Mutations at the interface between a nanobody and a plasmid stabilization system protein

The target, a plasmid stabilization system protein from Methanoregulaceae: MYQIRLSRRAEKDLAAIPREHRIHIEQRLEEFAAHPEARHDVVKVRDSPKVAPRYRMRIGEYRATFFIFRDILLIEIITIGKKKNFDY

The starting nanobody, 120 residues long: QWQLVESGGGLVQAGGSLRLSCTASGFTIGDFPVGWYRQTAGNEREWVALITDRGNTKYADSVKGRFTISRDNAKNTVYLQMNSLKPEDTAVYYCTAIDYPDPDTEILYWGQGTPVTVSS

A model of the two together, with the target as the first chain:
């Protein structure tokens, strides 16, 4: 079972998100940490190094970007947020 | 103005050691993941090591056990201690800070590089 740790950036990101969405995001991240082998909306970020890949999970309109440290069973969240400037 | 400046490169004999420094100005380096990359002439940059803002580290297999990445936030500096150097470690070494202005965008800020030559 993986542990979740927020970067300082991710702490600020999460604090700025409305509470109902924050709870949902935290639940989805905890589900992934508990059962990473199950189906999740997770992709590897393009151009990340093969040995230090970055991952992104879609959670509704939000996205979380993170590292996985398999040797110490840690998921470190880098950023959380919605898409912006959106004509995307 | 954001800058990263590498230093500490030079000529060293195989089996020797060097410590590279990467000092930031205009921003707090400890707020970002920081990586070291290296490049030989005519080749793509190769990832070497990573330290996160929480201090977790990863290394390329080719340098595990020989290289150590560390941070001194009081000096706004990231280090790469390189021990047991081999001729194949010869390269220009770059540090980079990784910024995420939004969840879908990754921007790497690069230093100018510091050359390392390891002779037999």
């Amino acid at each position: 079972m993986y542990q979740i740790r927020l970067s300082r950036r991710a702490e600020k990101d999460l604090a700025a998100i409305p509470r109902e969405h924050r709870i949902h995001i935290e639940q989805r991240l905890e589900e992934f940490a508990a059962h990473p082998e199950a189906r999740h909306d997770v992709v590897k970020v393009r151009d990340s190094p093969k040995v230090a890949p970055r991952y992104r999970m879609r959670i509704g309109e939000y996205r979380a970007t993170f590292f996985i440290f398999r040797d110490i069973l840690l998921i470190e969240i880098i950023t959380i947020g919605k898409k912006k400037n959106f004509d995307y | 103005q954001w800058q990263l400046v590498e230093s500490g490169g030079g000529l060293v004999q195989a089996g020797g050691s060097l410590r590279l420094s990467c000092t930031a100005s205009g921003f707090t380096i400890g707020d970002f993941p920081v990586g070291w990359y290296r490049q030989t002439a005519g080749n793509e940059r190769e990832w070497v090591a990573l330290i996160t803002d929480r201090g977790n580290t990863k290394y390329a297999d080719s340098v595990k056990g020989r290289f150590t990445i560390s941070r001194d936030n009081a000096k706004n500096t990231v280090y790469l201690q390189m021990n047991s150097l081999k001729p194949e470690d010869t390269a220009v070494y770059y540090c980079t800070a990784i910024d995420y202005p939004d969840p879908d965008t990754e921007i790497l800020y690069w230093g100018q590089g510091t050359p390392v030559t390891v002779s037999s």

The site lies largely on the target's strands, where F67, F69 and I78 offer a nonpolar surface. The nanobody's CDR2 loop meets both phenylalanines and the acidic E76, while CDR3 reaches the target's basic R54, R56 and R63. CDR1 contacts target R8, and the framework rests against the target loop around V51. Residues are numbered sequentially along each chain, without an antibody numbering scheme. None of these binders has been made or tested, and all structures and binding effects are predictions.

The first step introduces K58I in CDR2, and the variant is predicted to bind more tightly than the starting design. The lysine lies against target A52 and F69 and hydrogen bonds to the backbone of I68. Isoleucine retains only the F69 contact, while binder W47 gains contact with target P53 and binder L50 with target A52. A nonpolar side chain probably suits this aromatic patch better than a charged one. K58I is carried forward.

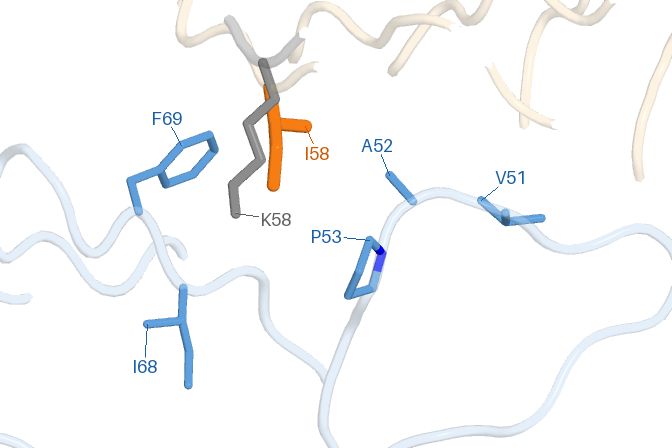
K58I near target A52, I68 and F69, with the old side chain gray, the new one orange and target residues blue. Only one of the repeated predictions is pictured each time, with dashes for its possible hydrogen bonds; the text follows the consensus of the predictions, so the two can differ.

With Y100Q and T105M in CDR3, the design performs far worse in the prediction than the best design so far. Glutamine reaches target T65 and T79 but gives up the tyrosine's packing against R54 and I78 and its backbone hydrogen bond to R9. Binder position 105 goes from having no stable partner to grazing target K84. Loss of the aromatic ring is the likelier cause, although neither mutation is tried alone. Both are dropped.

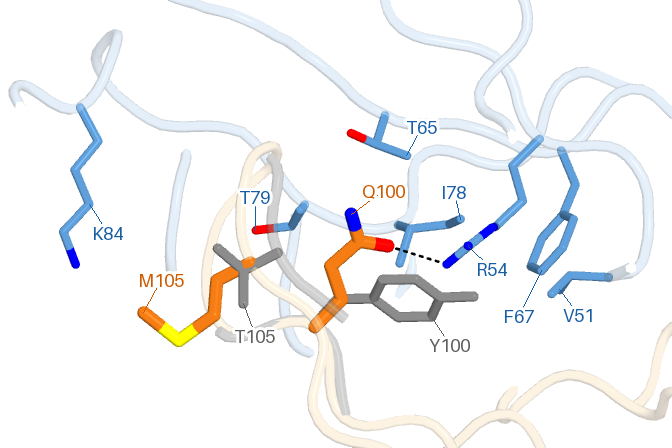
Y100Q and T105M with target R54, T65, I78, T79 and K84.

L108F, also in CDR3, is predicted to tighten the grip on the target. The leucine only brushes target P49 and V51, and the phenylalanine has no lasting contact with the target, so the contacts do not explain the gain. The mutation joins K58I in the best design so far.

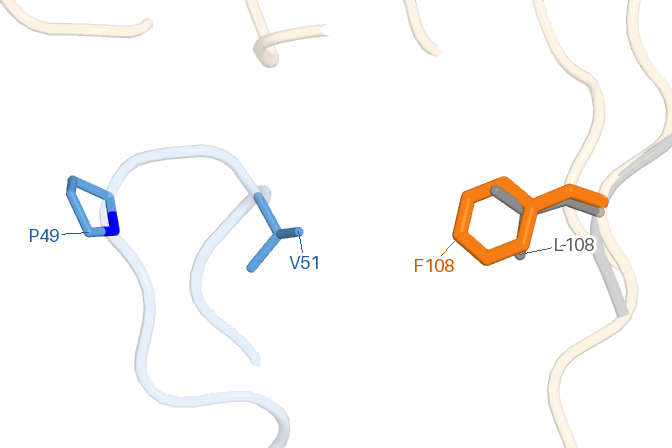
L108F with target P49 and V51.

The next step pairs N56D in CDR2 with P103D in CDR3, and predicted binding is far weaker. Binder D56 gains a salt bridge to target R5, but puts a negative charge beside target E76, where asparagine makes a hydrogen bond. Binder D103 pairs with target R56 and R63 at the cost of proline's packing along T79, I80 and G81. Repulsion, lost packing or both may outweigh the new salt bridges, and the pair is set aside.

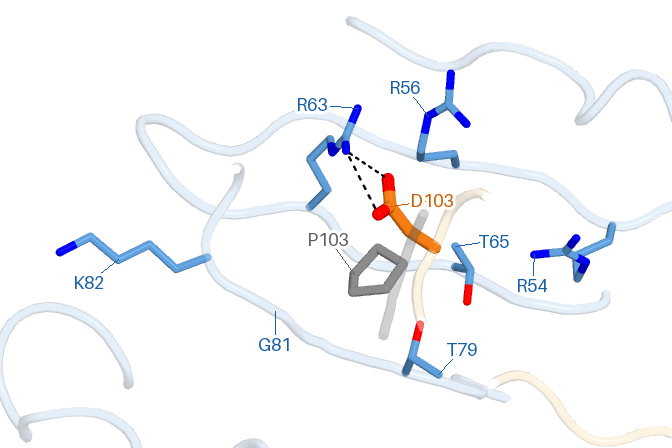
P103D among target R54, R56, R63, T79 and G81.

The E106Q form, altered in CDR3, is computed to perform worse than the best design so far and is not kept. Glutamate forms salt bridges with target R46 and R54, whereas glutamine hydrogen bonds to R54 and the backbone of D47. Because the two side chains are similar in size, the result suggests that the negative charge matters.

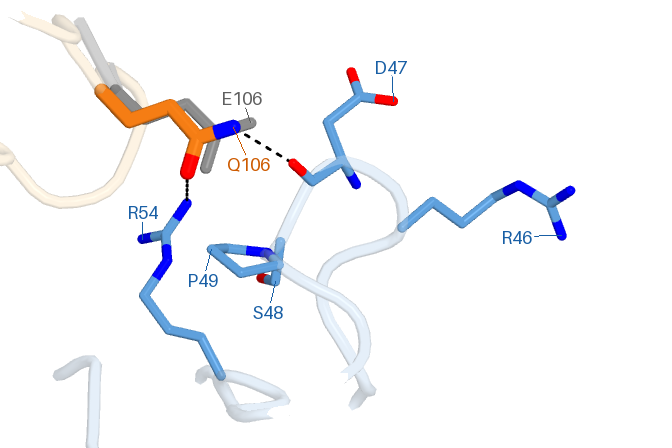
E106Q with target R46, D47 and R54.

With T105I and E106D together, the modelled grip loosens greatly, and neither is retained. Isoleucine, like threonine, only skims target K84. Aspartate holds the salt bridge to target R54 but loses the one to R46, and binder P103 slips off target T79 and I80. The shorter acid may lack the necessary reach, though a cost from T105I cannot be excluded.

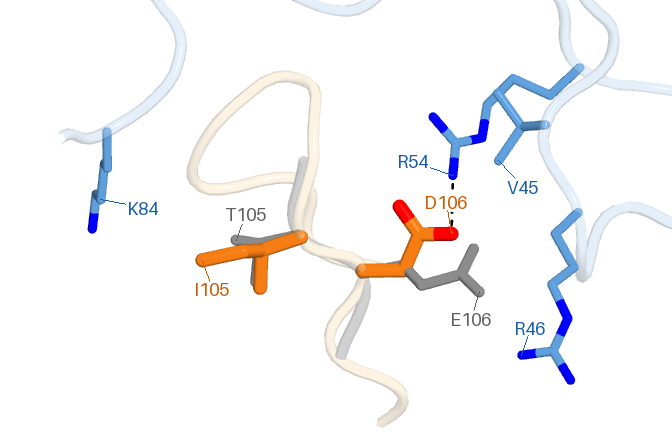
T105I and E106D with target R46, R54 and K84.

The variant carrying I58M in CDR2 and P101I in CDR3 is expected to bind more tightly than the best design so far. Where isoleucine at 58 touches target P53 and F69, the longer, flexible methionine spans F67 and F69. Binder I101 makes a backbone hydrogen bond to target R9, which the proline scarcely reaches. Nearby, binder Y100 gains contact with target F67, and binder D102 pairs with target K84. Either mutation could account for the improvement, and both are carried forward.

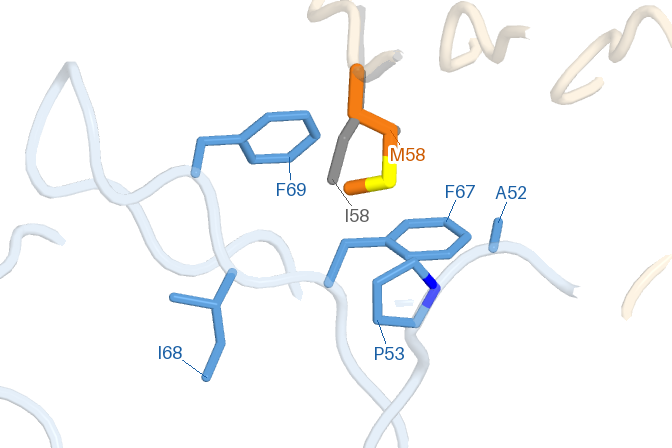
I58M with target P53, F67 and F69.

Combining T57L in CDR2 with D104P in CDR3 gives a form predicted to perform far worse, and it is discarded. Either side chain at 57 merely grazes target F69. Proline at 104 rests against target R56 but removes the salt bridge to R63, and framework residues E44, E46 and W47 lose contacts with target K50. The missing charge and stiffer backbone make D104P the more plausible cause, though it is not isolated.

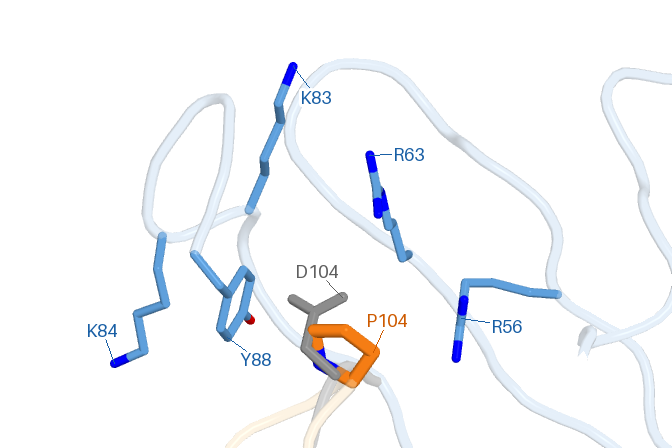
D104P with target R56, R63 and K84.

P103S loosens the predicted grip and is not adopted. In CDR3, the proline ring lies against target R63, T79, I80 and G81, of which serine keeps only R63. The framework contacts around target K50 also rearrange. A small polar side chain seems unable to replace the ring's close fit.

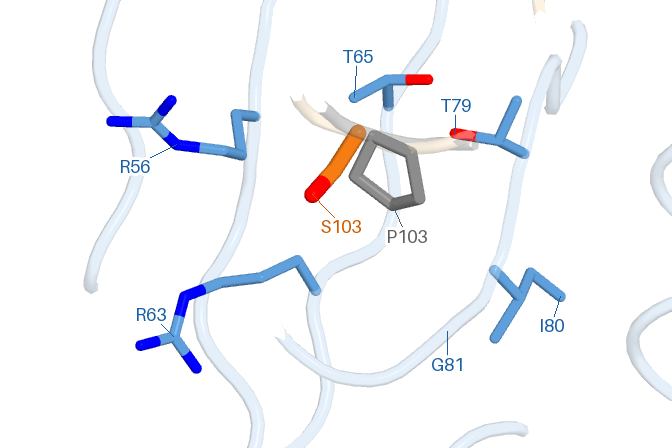
P103S with target R63, T79, I80 and G81.

The G30V variant, changed in CDR1, is predicted to bind about as tightly as the best design so far. Glycine's backbone hydrogen bond to target R8 gives way to a glancing contact, while CDR3 gains salt bridges to target R46 and R56. The hydrogen bond appears either dispensable or offset, and glycine stays.

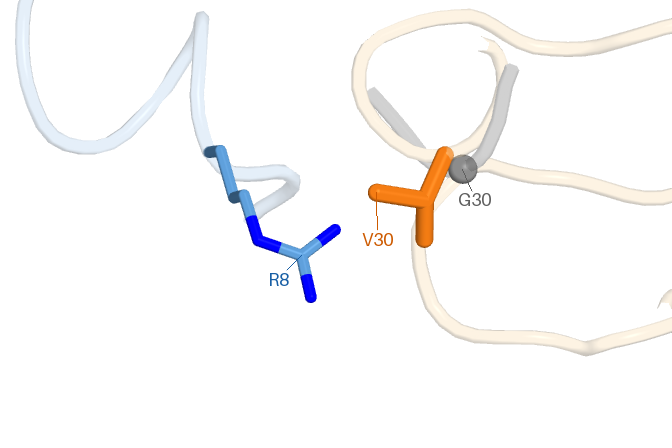
G30V beside target R8.

In CDR2, the T57V form is computed to perform on a par with the best design so far and is not taken up. Valine replaces threonine's hydroxyl with a methyl group, but both residues have only marginal contact with target F69, which probably leaves little to gain or lose.

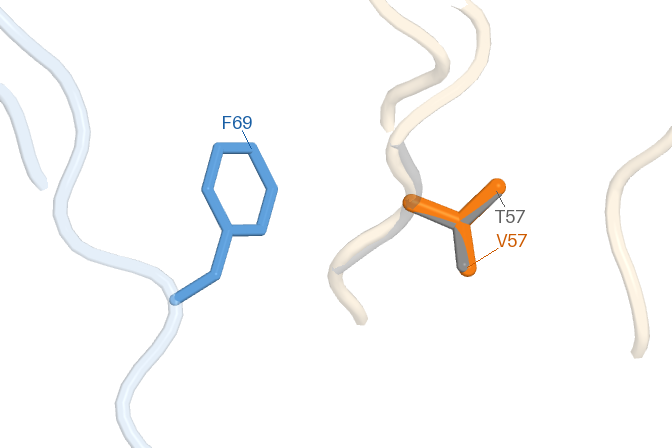
T57V beside target F69.

With T57F, the modelled grip neither tightens nor loosens. Even a large aromatic ring makes no more of target F69 than threonine does, suggesting that this position sits at the margin of the interface. Threonine remains.

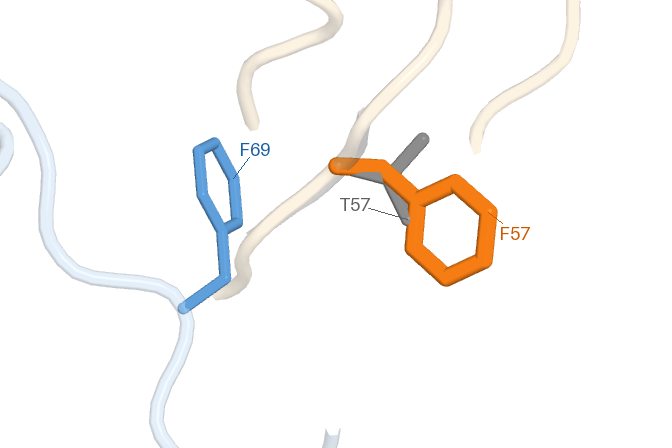
T57F beside target F69.

The step combining M58Q and D102S yields a variant expected to bind less tightly than the best design so far. Glutamine keeps methionine's contact with target F69 but loses F67, and serine in CDR3 cannot maintain aspartate's salt bridge to target K84. Their separate effects are unresolved here, and both are dropped.

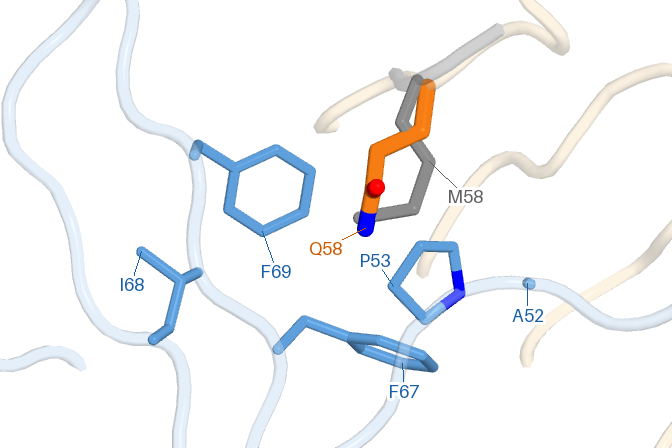
M58Q with target P53, F67 and F69.

The L50R form, mutated in CDR2, performs worse in the prediction and is set aside. Arginine contacts target F67, as leucine does, and adds a hydrogen bond to the backbone of P53. However, binder T52 loses contact with target F69 and binder M58 with target F67, so the long, charged side chain may disturb its neighbours.

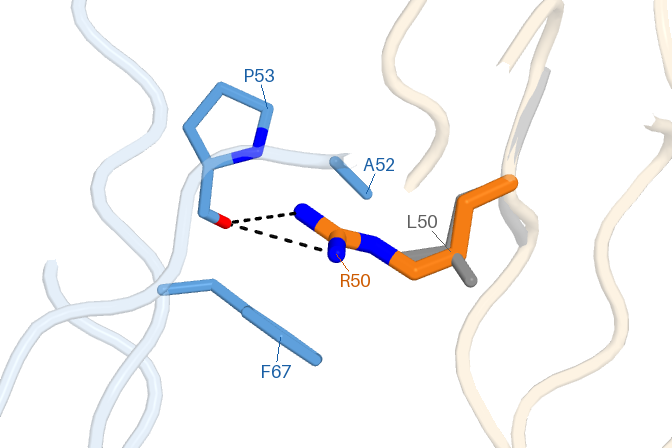
L50R with target A52, P53 and F67.

L50F also loosens the computed grip, so leucine stays. Phenylalanine keeps target F67 and adds A52, while framework E46 no longer packs against target K50. These contacts do not clearly explain the decline, but together with L50R it suggests that larger side chains fit poorly here.

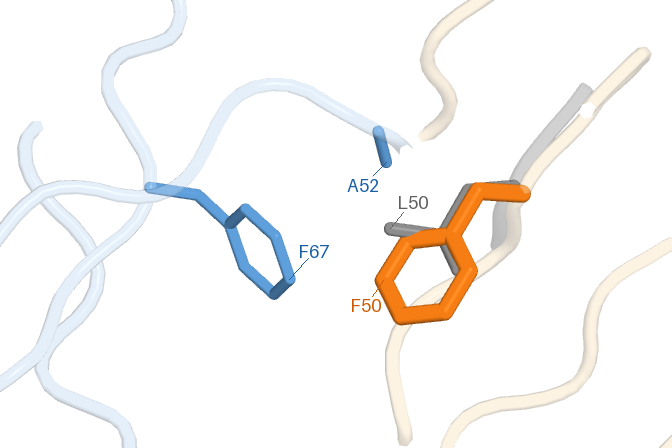
L50F with target A52 and F67.

The T52S variant is predicted to bind about as tightly as the best design so far, which is left unchanged. At this CDR2 position, serine gives up threonine's packing against target F67, F69 and E76 but preserves the hydrogen bond to E76. The methyl group therefore seems to contribute little.

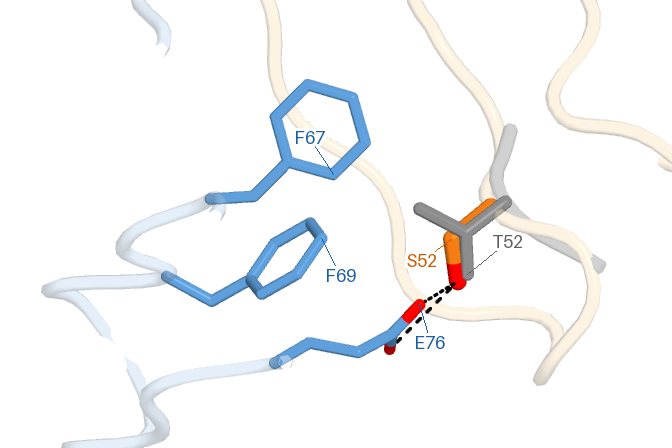
T52S with target F67, F69 and E76.

M58Q on its own is predicted to perform far worse than the best design so far and is rejected. Glutamine touches target F69 and hydrogen bonds to the backbone of I68, much like the original lysine, but loses methionine's contact with F67. The salt bridge from binder D102 to target K84 also disappears. This supports a preference for nonpolar packing at 58, although the contacts do not explain why the penalty is milder alongside D102S.

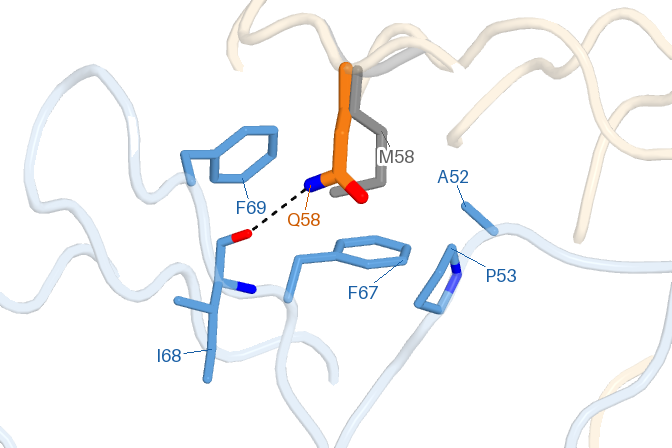
M58Q with target F67, I68 and F69.

The best design overall carries K58M (reached through isoleucine), P101I and L108F. It is predicted to bind far better than the starting nanobody, and its interface is modelled with confidence.

Its sequence is: QWQLVESGGGLVQAGGSLRLSCTASGFTIGDFPVGWYRQTAGNEREWVALITDRGNTMYADSVKGRFTISRDNAKNTVYLQMNSLKPEDTAVYYCTAIDYIDPDTEIFYWGQGTPVTVSS

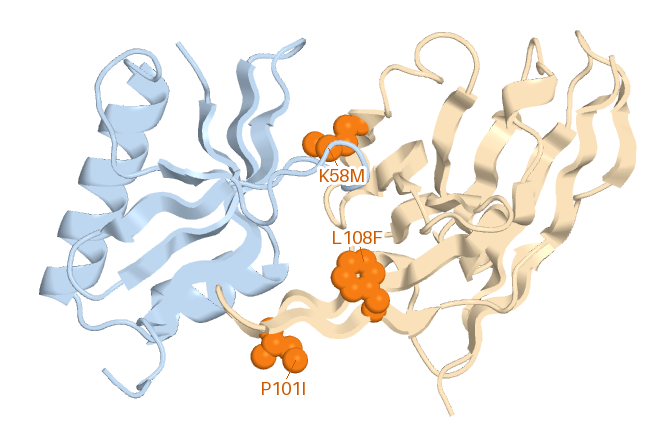
The final complex, with the target pale blue, the binder pale orange and the side chains of K58M, P101I and L108F as orange spheres.

Against this target, the predictions favor nonpolar packing over F67 and F69 together with acidic residues facing the basic surface. In CDR2, this means methionine at 58 rather than lysine or glutamine, and leucine at 50 rather than arginine or phenylalanine. A hydroxyl at 52 and asparagine at 56 supply hydrogen bonds to target E76, and an acid at 56 is probably best avoided. In CDR3, single mutations support proline at 103, glutamate at 106 and, for unexplained reasons, phenylalanine at 108. Paired mutations point less firmly to tyrosine at 100, isoleucine at 101 and aspartate at 104. Binder positions 30 and 57 tolerate the single mutations tried without benefiting from them. Across the site, the predictions discourage giving up close nonpolar packing in exchange for an extra hydrogen bond or salt bridge.